# Nanobody variants against a putative methyltransferase

The target was a putative methyltransferase from the Bacteroidota/Chlorobiota group.

Target sequence: MLRSHTFAFMSDLPNWRDNLRREGGHWDDGRWYDIHLERRLPQAVPMLEELAMALPPLPPGATVCDLACGTGNAAATVLDAYPQVELVLLDEDPDLLSIAHEKVGQLTRNAEPLQVAVPSDGAPLPGGPYDLVVASLALHAIVGHEVDPAEAESRYELLFRSVLEPLRPGGHCLIGDHVGTLPLYPQLKAMERAGFTEVDCAWRQDDFFVAGGRKSP

Starting nanobody, numbered sequentially along the chain: EVQLLESGGGEVQPGGSLRLSCAASGFTVSKSRMSWYRQAPGKQREWVSTIFKSGVIFYAESVKGRFTISRDNAKNTLYLQMSSLRAEDTAVYYCATATRGGGSRGEDDYDYWGQGTLVTVKP

Modelled complex:
Amino acid sequence: MLRSHTFAFMSDLPNWRDNLRREGGHWDDGRWYDIHLERRLPQAVPMLEELAMALPPLPPGATVCDLACGTGNAAATVLDAYPQVELVLLDEDPDLLSIAHEKVGQLTRNAEPLQVAVPSDGAPLPGGPYDLVVASLALHAIVGHEVDPAEAESRYELLFRSVLEPLRPGGHCLIGDHVGTLPLYPQLKAMERAGFTEVDCAWRQDDFFVAGGRKSP
Amino acid sequence: EVQLLESGGGEVQPGGSLRLSCAASGFTVSKSRMSWYRQAPGKQREWVSTIFKSGVIFYAESVKGRFTISRDNAKNTLYLQMSSLRAEDTAVYYCATATRGGGSRGEDDYDYWGQGTLVTVKP
Repeated sequence: MLRSHTFAFMSDLPNWRDNLRREGGHWDDGRWYDIHLERRLPQAVPMLEELAMALPPLPPGATVCDLACGTGNAAATVLDAYPQVELVLLDEDPDLLSIAHEKVGQLTRNAEPLQVAVPSDGAPLPGGPYDLVVASLALHAIVGHEVDPAEAESRYELLFRSVLEPLRPGGHCLIGDHVGTLPLYPQLKAMERAGFTEVDCAWRQDDFFVAGGRKSP
Repeated sequence: EVQLLESGGGEVQPGGSLRLSCAASGFTVSKSRMSWYRQAPGKQREWVSTIFKSGVIFYAESVKGRFTISRDNAKNTLYLQMSSLRAEDTAVYYCATATRGGGSRGEDDYDYWGQGTLVTVKP
């Protein structure tokens, strides 16, 4: 077996995104999303645990944005570690926002929903300033699946600029995601080009990772 | 002093409509999370709808599609437009506000409450 040809063999493996699509778009229904996540993407649970361990210190009253929050799993992860943060749940889908708000409302009284499309042109995220922007399984979907790698790099850089602007000095961006159109290393380079410092990967298993960066103090 | 005053309640036939108002003073409606609750005789107080500072709105499943919450910032007033009313909508309706933080739907999250306005849907 040629090790240099392992790439061609790996291209034949099922893509977890194809499994999601085969279930008839159930991932657009937040009630089914949590059920299917645990059953179809077993690495998503360890990824959220690794996201928790990578959280920066957050004093009471710190403001945290869950970017493209979906059903609120990243927000819930932050609250389990830091129950006194102030949350902004940012998503364009009002049904997902309602589910996320209900879920985190069992854990906190300090969550504000914000229905907006995530800016991807470098415009600042609304609702800041933030001490932390966290995202779980979101950025690959915002960037999209049907773009070439150069366009994907540009979209990641603009997205990270949108995140950087509303961060307070010393604030962090922390991502739990999987590789999709763009491998992890180019994503981290895009984060650096957007202006983040201390950019690093905290954890990786297969296509899943936890990574982040910091706005200069 | 924060005060909330509900009005607009009354008797209505099934399928009818009413608009409730909640005039606010002592704070700015657009800068606060505001909710409607209701309490039928002998039952616990039940959440109906919330409008957040951001303008995001949530509804209880039992009223979704029939009730519309809104606010008029110039008049500092919260509204609940009720339509397709049913007998089970009979209740005293309260408005409530959280003038400091908070983000849950539980009634313990609200600092100030109005005295309520009675809505009766005839059988």

All structures and outcomes here were computed, and none was checked by experiment.

## Design 1

Our model suggested that F to G at position 58 in CDR2, with G to Y at position 102 in CDR3, hindered recognition of the target. One loop lost an aromatic ring and the other gained one. Neither this variant nor the start could be placed reliably on the target, so contacts offered no explanation.

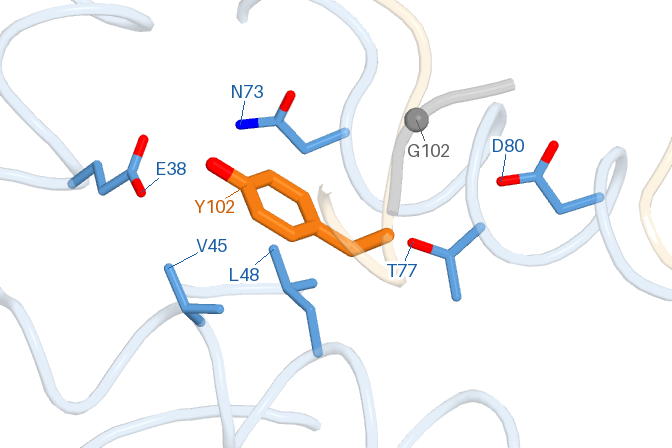
G to Y at position 102 near target E38, V45 and N73, with the old binder laid onto the new pose (old side chain gray, new orange, target residues blue). In every panel, a dashed line is a polar contact in that particular model; the description keeps to bonds found in a majority of the models.

## Design 2

For F to N at position 58 and R to Y at position 105 in CDR3, binding was expected to fall. These mutations removed a hydrophobic ring and a positive charge, respectively, and the pose remained uncertain.

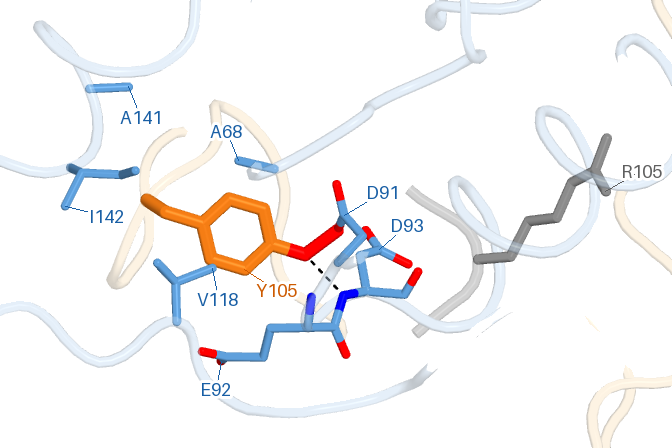
R to Y at position 105 near target D91, E92 and D93, with the old binder laid onto the new pose.

## Design 3

Against the start, S to G at position 104 and R to Y at position 105 were predicted to leave binding about unchanged. These CDR3 mutations may have been harmless or may have cancelled out. No dependable pose emerged, and neither was kept.

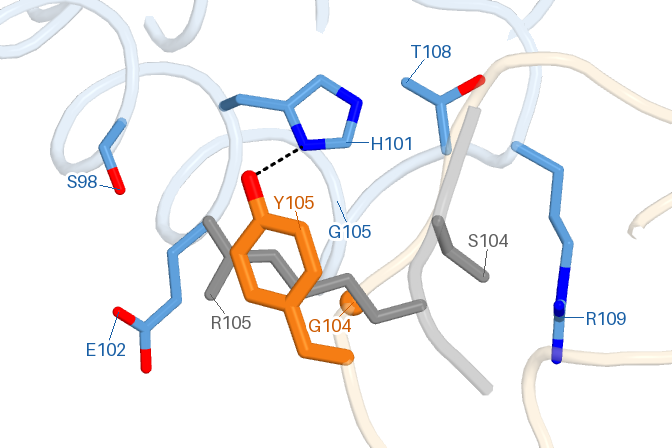
S to G at position 104 and R to Y at position 105, near target H101, E102 and G105.

## Design 4

Following F to Y at position 52 in CDR2 and G to H at position 103 in CDR3, the target was predicted to be bound less well. Both added polar bulk, but its placement was unresolved.

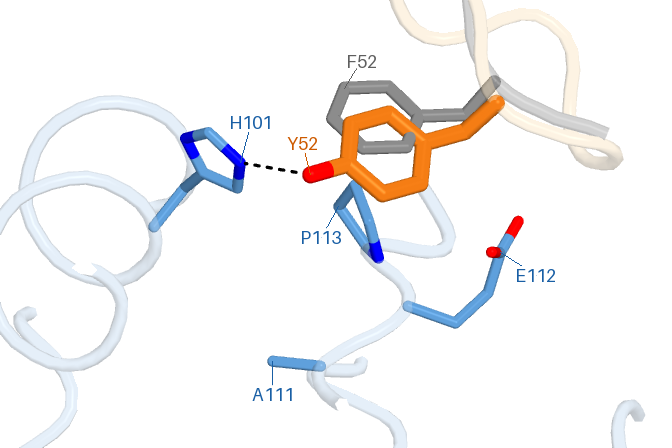
F to Y at position 52, near target H101 and P113.

## Design 5

The model suggested that G to F at position 103 and R to P at position 105 impaired recognition. Both restrict backbone freedom, which CDR3 may have needed, though there were no trustworthy contacts to consult.

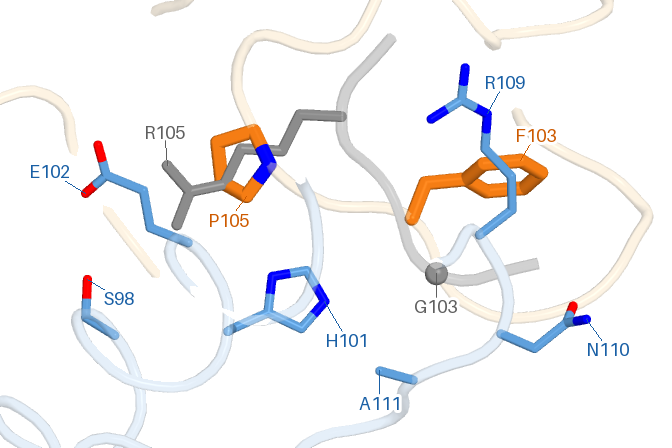
G to F at position 103 and R to P at position 105, near target H101, R109 and A111.

## Design 6

With R to K at position 33 in CDR1 and G to D at position 102, binding was expected to drop. The first preserved a positive charge, while the second replaced a flexible glycine with an acid. An uncertain pose left the cause open.

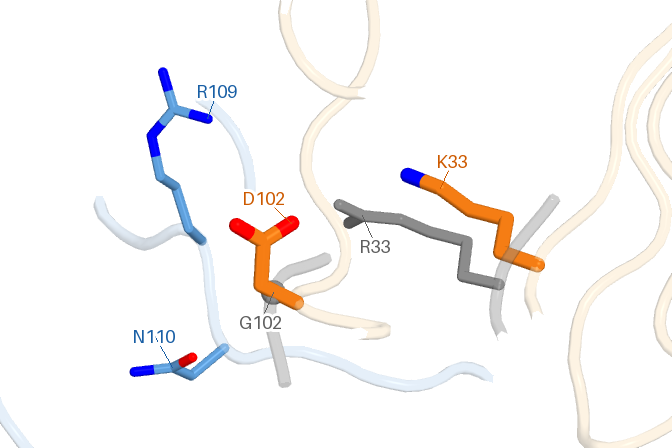
R to K at position 33 and G to D at position 102, near target R109 and N110.

## Design 7

F to S at position 52 and R to Y at position 105 were predicted to make a poorer binder. Serine offers far less hydrophobic surface than phenylalanine, but no reliable contacts tied that to the result. The start remained the best design so far.

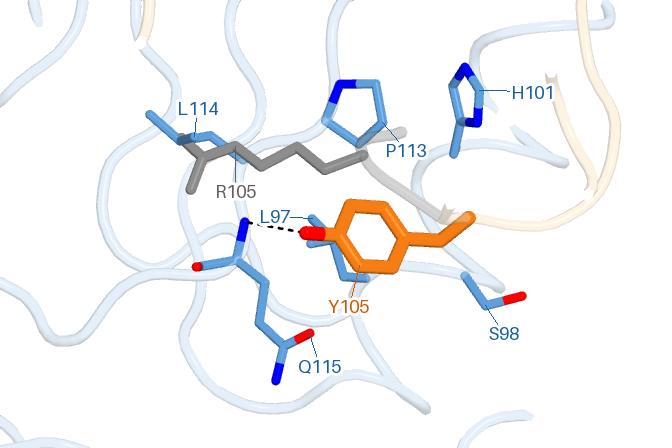
R to Y at position 105 near target L97, H101 and P113, with the old binder laid onto the new pose.

## Design 8

After R to E at position 100 and G to R at position 106, both in CDR3, the target was predicted to be bound better than by the start. The nanobody now had a well-defined pose. Its R106 hydrogen-bonded to the backbone of target G105, near the end of a helix, where exposed carbonyls can suit arginine. Binder E100 made no consistent contact, though it may have helped indirectly. Both mutations were carried forward.

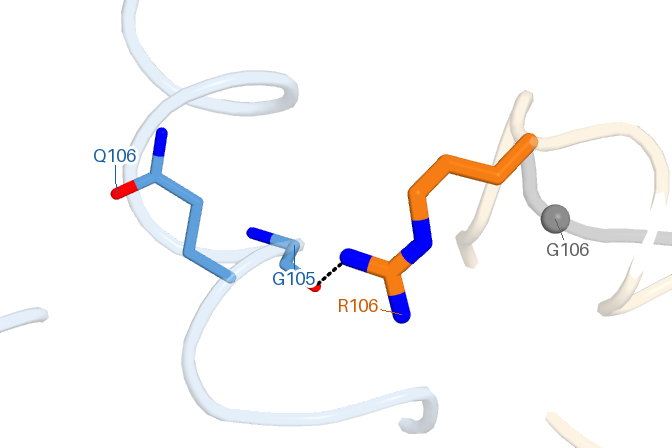
G to R at position 106, near target G105 and Q106.

## Design 9

Our model suggested that F to Y at position 58 and G to S at position 102 severely hindered recognition. In design 8, binder F58 lay against target L97, S98, H101 and P113, while binder G102 shared a backbone hydrogen bond with target R109. The variant lost its defined pose. A hydroxyl may have fitted poorly in that largely nonpolar patch, or serine may have disfavored the loop's shape.

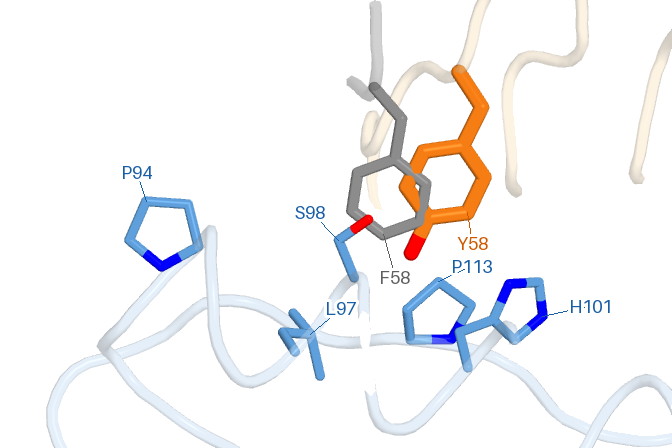
F to Y at position 58, near target L97, S98, H101 and P113.

## Design 10

For R to V at position 33 and E to A at position 107 in CDR3, binding was expected to rise sharply. Neither position contacted the target consistently, before or after. Elsewhere, the salt bridge to target R109 passed from binder D109 to D111, and the backbone of binder E100 gained a hydrogen bond to that arginine. Binder G103 lost its backbone bond to target A111.

Removing the positive charge at position 33 may have made room for the target's arginine among the binder's acids, although the two mutations were not tested separately. This became the best design so far.

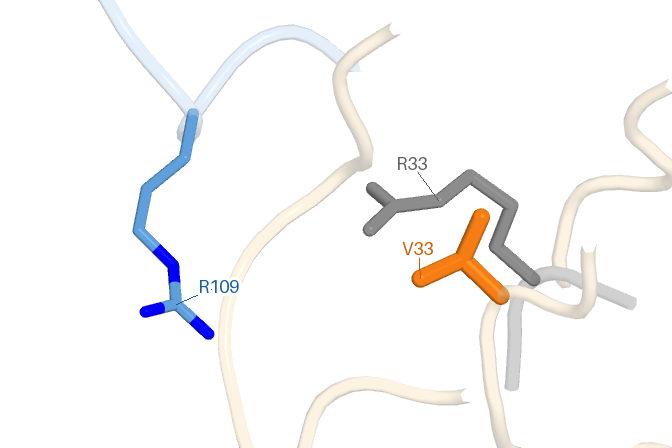
R to V at position 33, near target R109.

## Design 11

Against design 10, F to V at position 52 and V to H at position 56 were predicted to give a much poorer binder. In CDR2, F52 had rested on target H101 and P113, and V56 on the target strand at P113, L114 and Q115. The variant could not be placed reliably, perhaps because a smaller side chain and a more polar one covered that surface poorly.

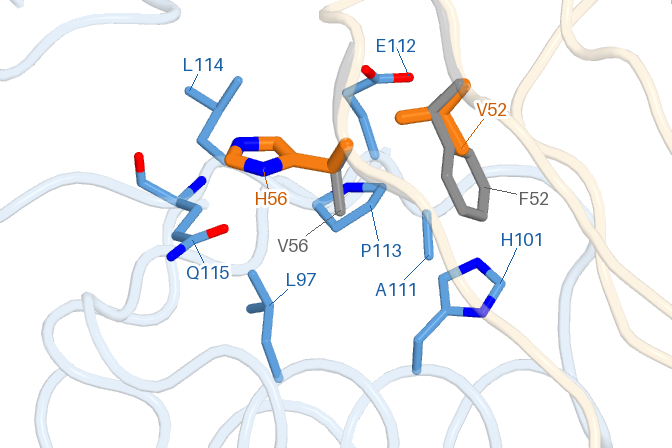
F to V at position 52 and V to H at position 56 near target H101, P113 and Q115, with the variant laid onto the earlier pose.

## Design 12

Following V to Y at position 33 and S to G at position 104, the target was predicted to be bound far better than by design 10. The direct changes were modest: binder Y33 grazed target R109, and binder G104 added a light touch on R109 to those serine had made on target H101, G105 and T108.

Their neighbors changed more. Binder G103 regained its backbone bond to target A111, and binder R105 traded a salt bridge with target E102 for packing and a hydrogen bond on target H101. Glycine permits backbone angles that serine disfavors and may have let the loop settle, though tyrosine could also have contributed. Both mutations were kept.

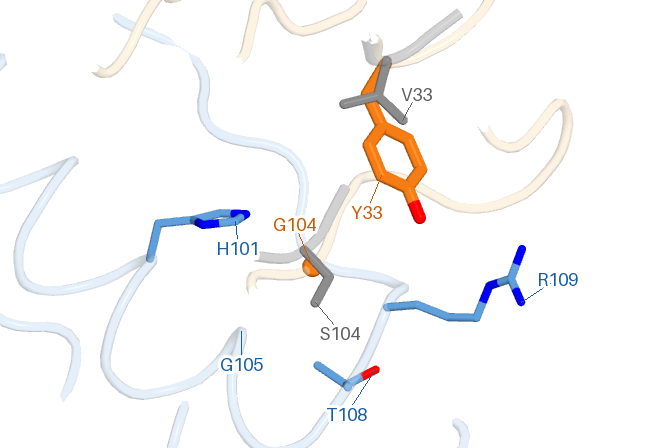
V to Y at position 33 and S to G at position 104, near target H101, G105, T108 and R109.

## Design 13

The model suggested that Y to W at position 33 and V to L at position 56 had little effect on recognition. Tryptophan leaned more fully on target R109. Leucine kept target P113 but lost L114 and Q115, and binder S54 lost its hydrogen bonds to target E112 and P113. Gains and losses may have balanced, and design 12 stayed.

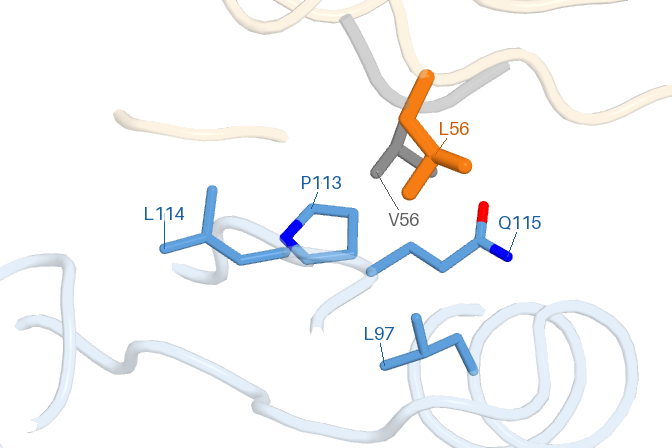
V to L at position 56, near target P113, L114 and Q115.

## Design 14

For G to S at position 104 and R to K at position 105, binding was expected to fall steeply. Binder R105 had lain along the target helix, hydrogen-bonding to S98, H101 and G105. Lysine made only a salt bridge to target E102, serine merely brushed target H101, and binder R106 let go of target Q106. Keeping the positive charge was apparently not enough without arginine's branched hydrogen-bonding group, the adjacent glycine, or both.

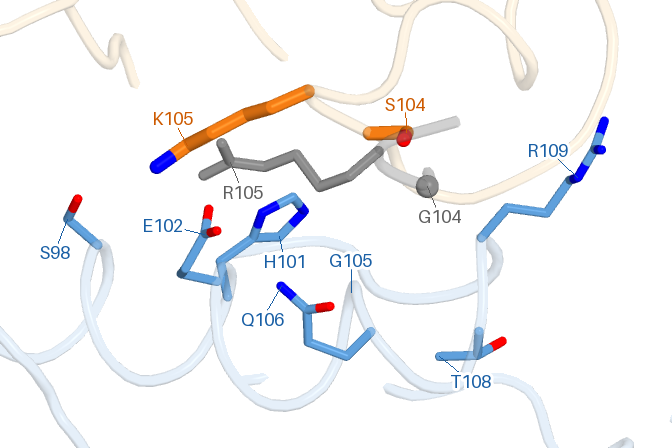
G to S at position 104 and R to K at position 105, near target S98, H101 and E102.

## Design 15

Against the best design so far, G to N at position 103 and R to Y at position 105 were predicted to leave a far weaker binder. Position 103 exchanged backbone bonds with target R109 and A111 for a hydrogen bond to target G105. Tyrosine rested only on target E102, and binder R106 again lost target Q106. New CDR2 contacts with target E112 seemingly could not compensate.

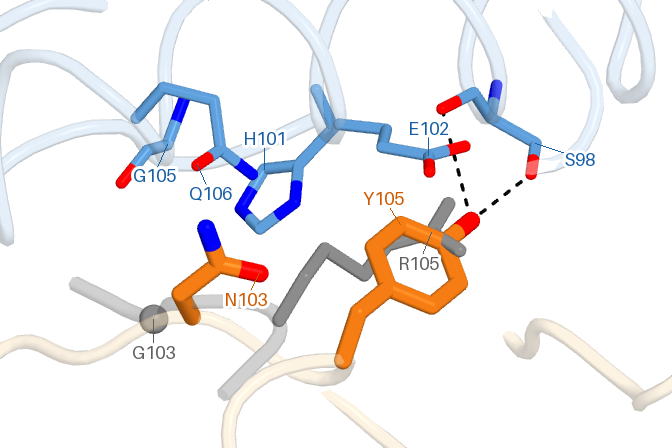
G to N at position 103 and R to Y at position 105 near target E102, G105 and Q106, with the old binder laid onto the new pose.

## Design 16

After G to N at position 102 and G to E at position 103, the target was predicted to be bound much worse than by design 12. Both glycines had bonded to the backbone of target R109, and G103 also to target A111. The pose became uncertain, plausibly because side chains obstructed this close approach of two backbones.

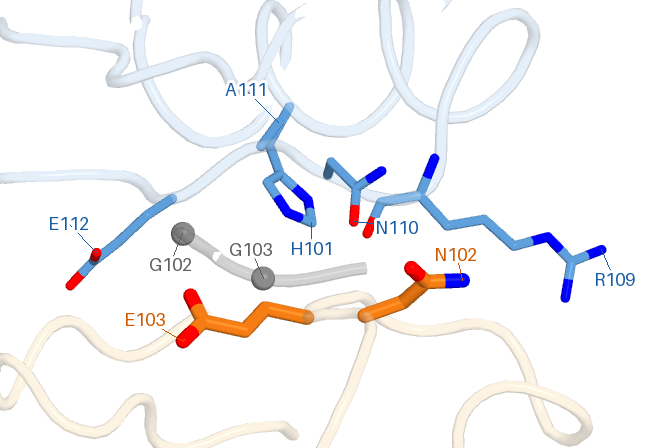
G to N at position 102 and G to E at position 103, near target R109, N110 and A111.

## Design 17

Our model suggested that E to L at position 100 and R to N at position 105 greatly hindered recognition. Leucine, like glutamate, only skimmed target R109, but offered no complementary charge. Asparagine bonded to the target backbone at H101, E102, G105 and Q106, yet lost arginine's bonds to S98 and its packing on H101. Shorter reach, the missing acid, or both may have mattered.

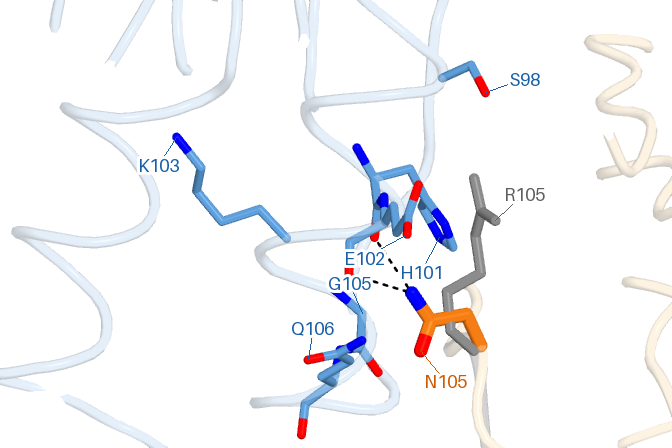
R to N at position 105, near target S98, H101, E102 and Q106.

## Design 18

For F to L at position 58 and D to G at position 111 in CDR3, binding was expected to fall. Leucine kept target S98 and H101 but missed L97 and P113, while glycine gave up the salt bridge to target R109. Either loss could explain the decline.

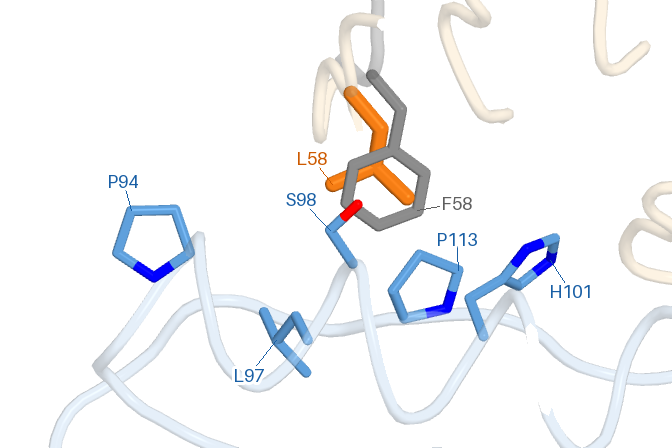
F to L at position 58, near target L97, S98, H101 and P113.

## What this target wants from a binder

Design 12 was best overall, with far better predicted binding than the start. Its mutations gave it Y33, E100, G104, R106 and A107.

Final sequence: EVQLLESGGGEVQPGGSLRLSCAASGFTVSKSYMSWYRQAPGKQREWVSTIFKSGVIFYAESVKGRFTISRDNAKNTLYLQMSSLRAEDTAVYYCATATEGGGGRRADDYDYWGQGTLVTVKP

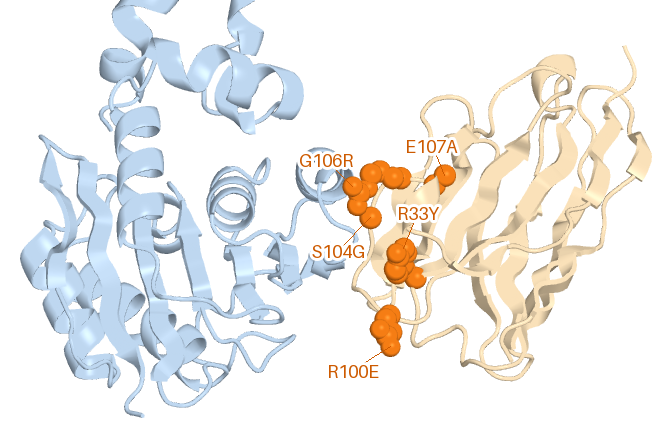
The final complex, with the target pale blue, the binder pale orange and side chains that differ from the start as orange spheres.

In CDR2, the predictions favored hydrophobic cover for the target's helix and strand around L97, H101 and P113: phenylalanines at binder positions 52 and 58, a compact valine at 56, and S54 hydrogen-bonding alongside.

In CDR3, they favored glycines at 102 to 104, with the first two pairing against the target backbone. Arginine at 105 followed the target helix, and arginine at 106 covered target Q106 to T108. Target R109 appeared to prefer acidic company, notably binder D111, and an uncharged residue at binder position 33, where tyrosine and tryptophan both seemed acceptable.

Because mutations came in pairs, these individual preferences remain inferences. The predictions argued against adding side chains to those glycines, replacing either phenylalanine, or giving up R105 once it was seated, even for another positive charge.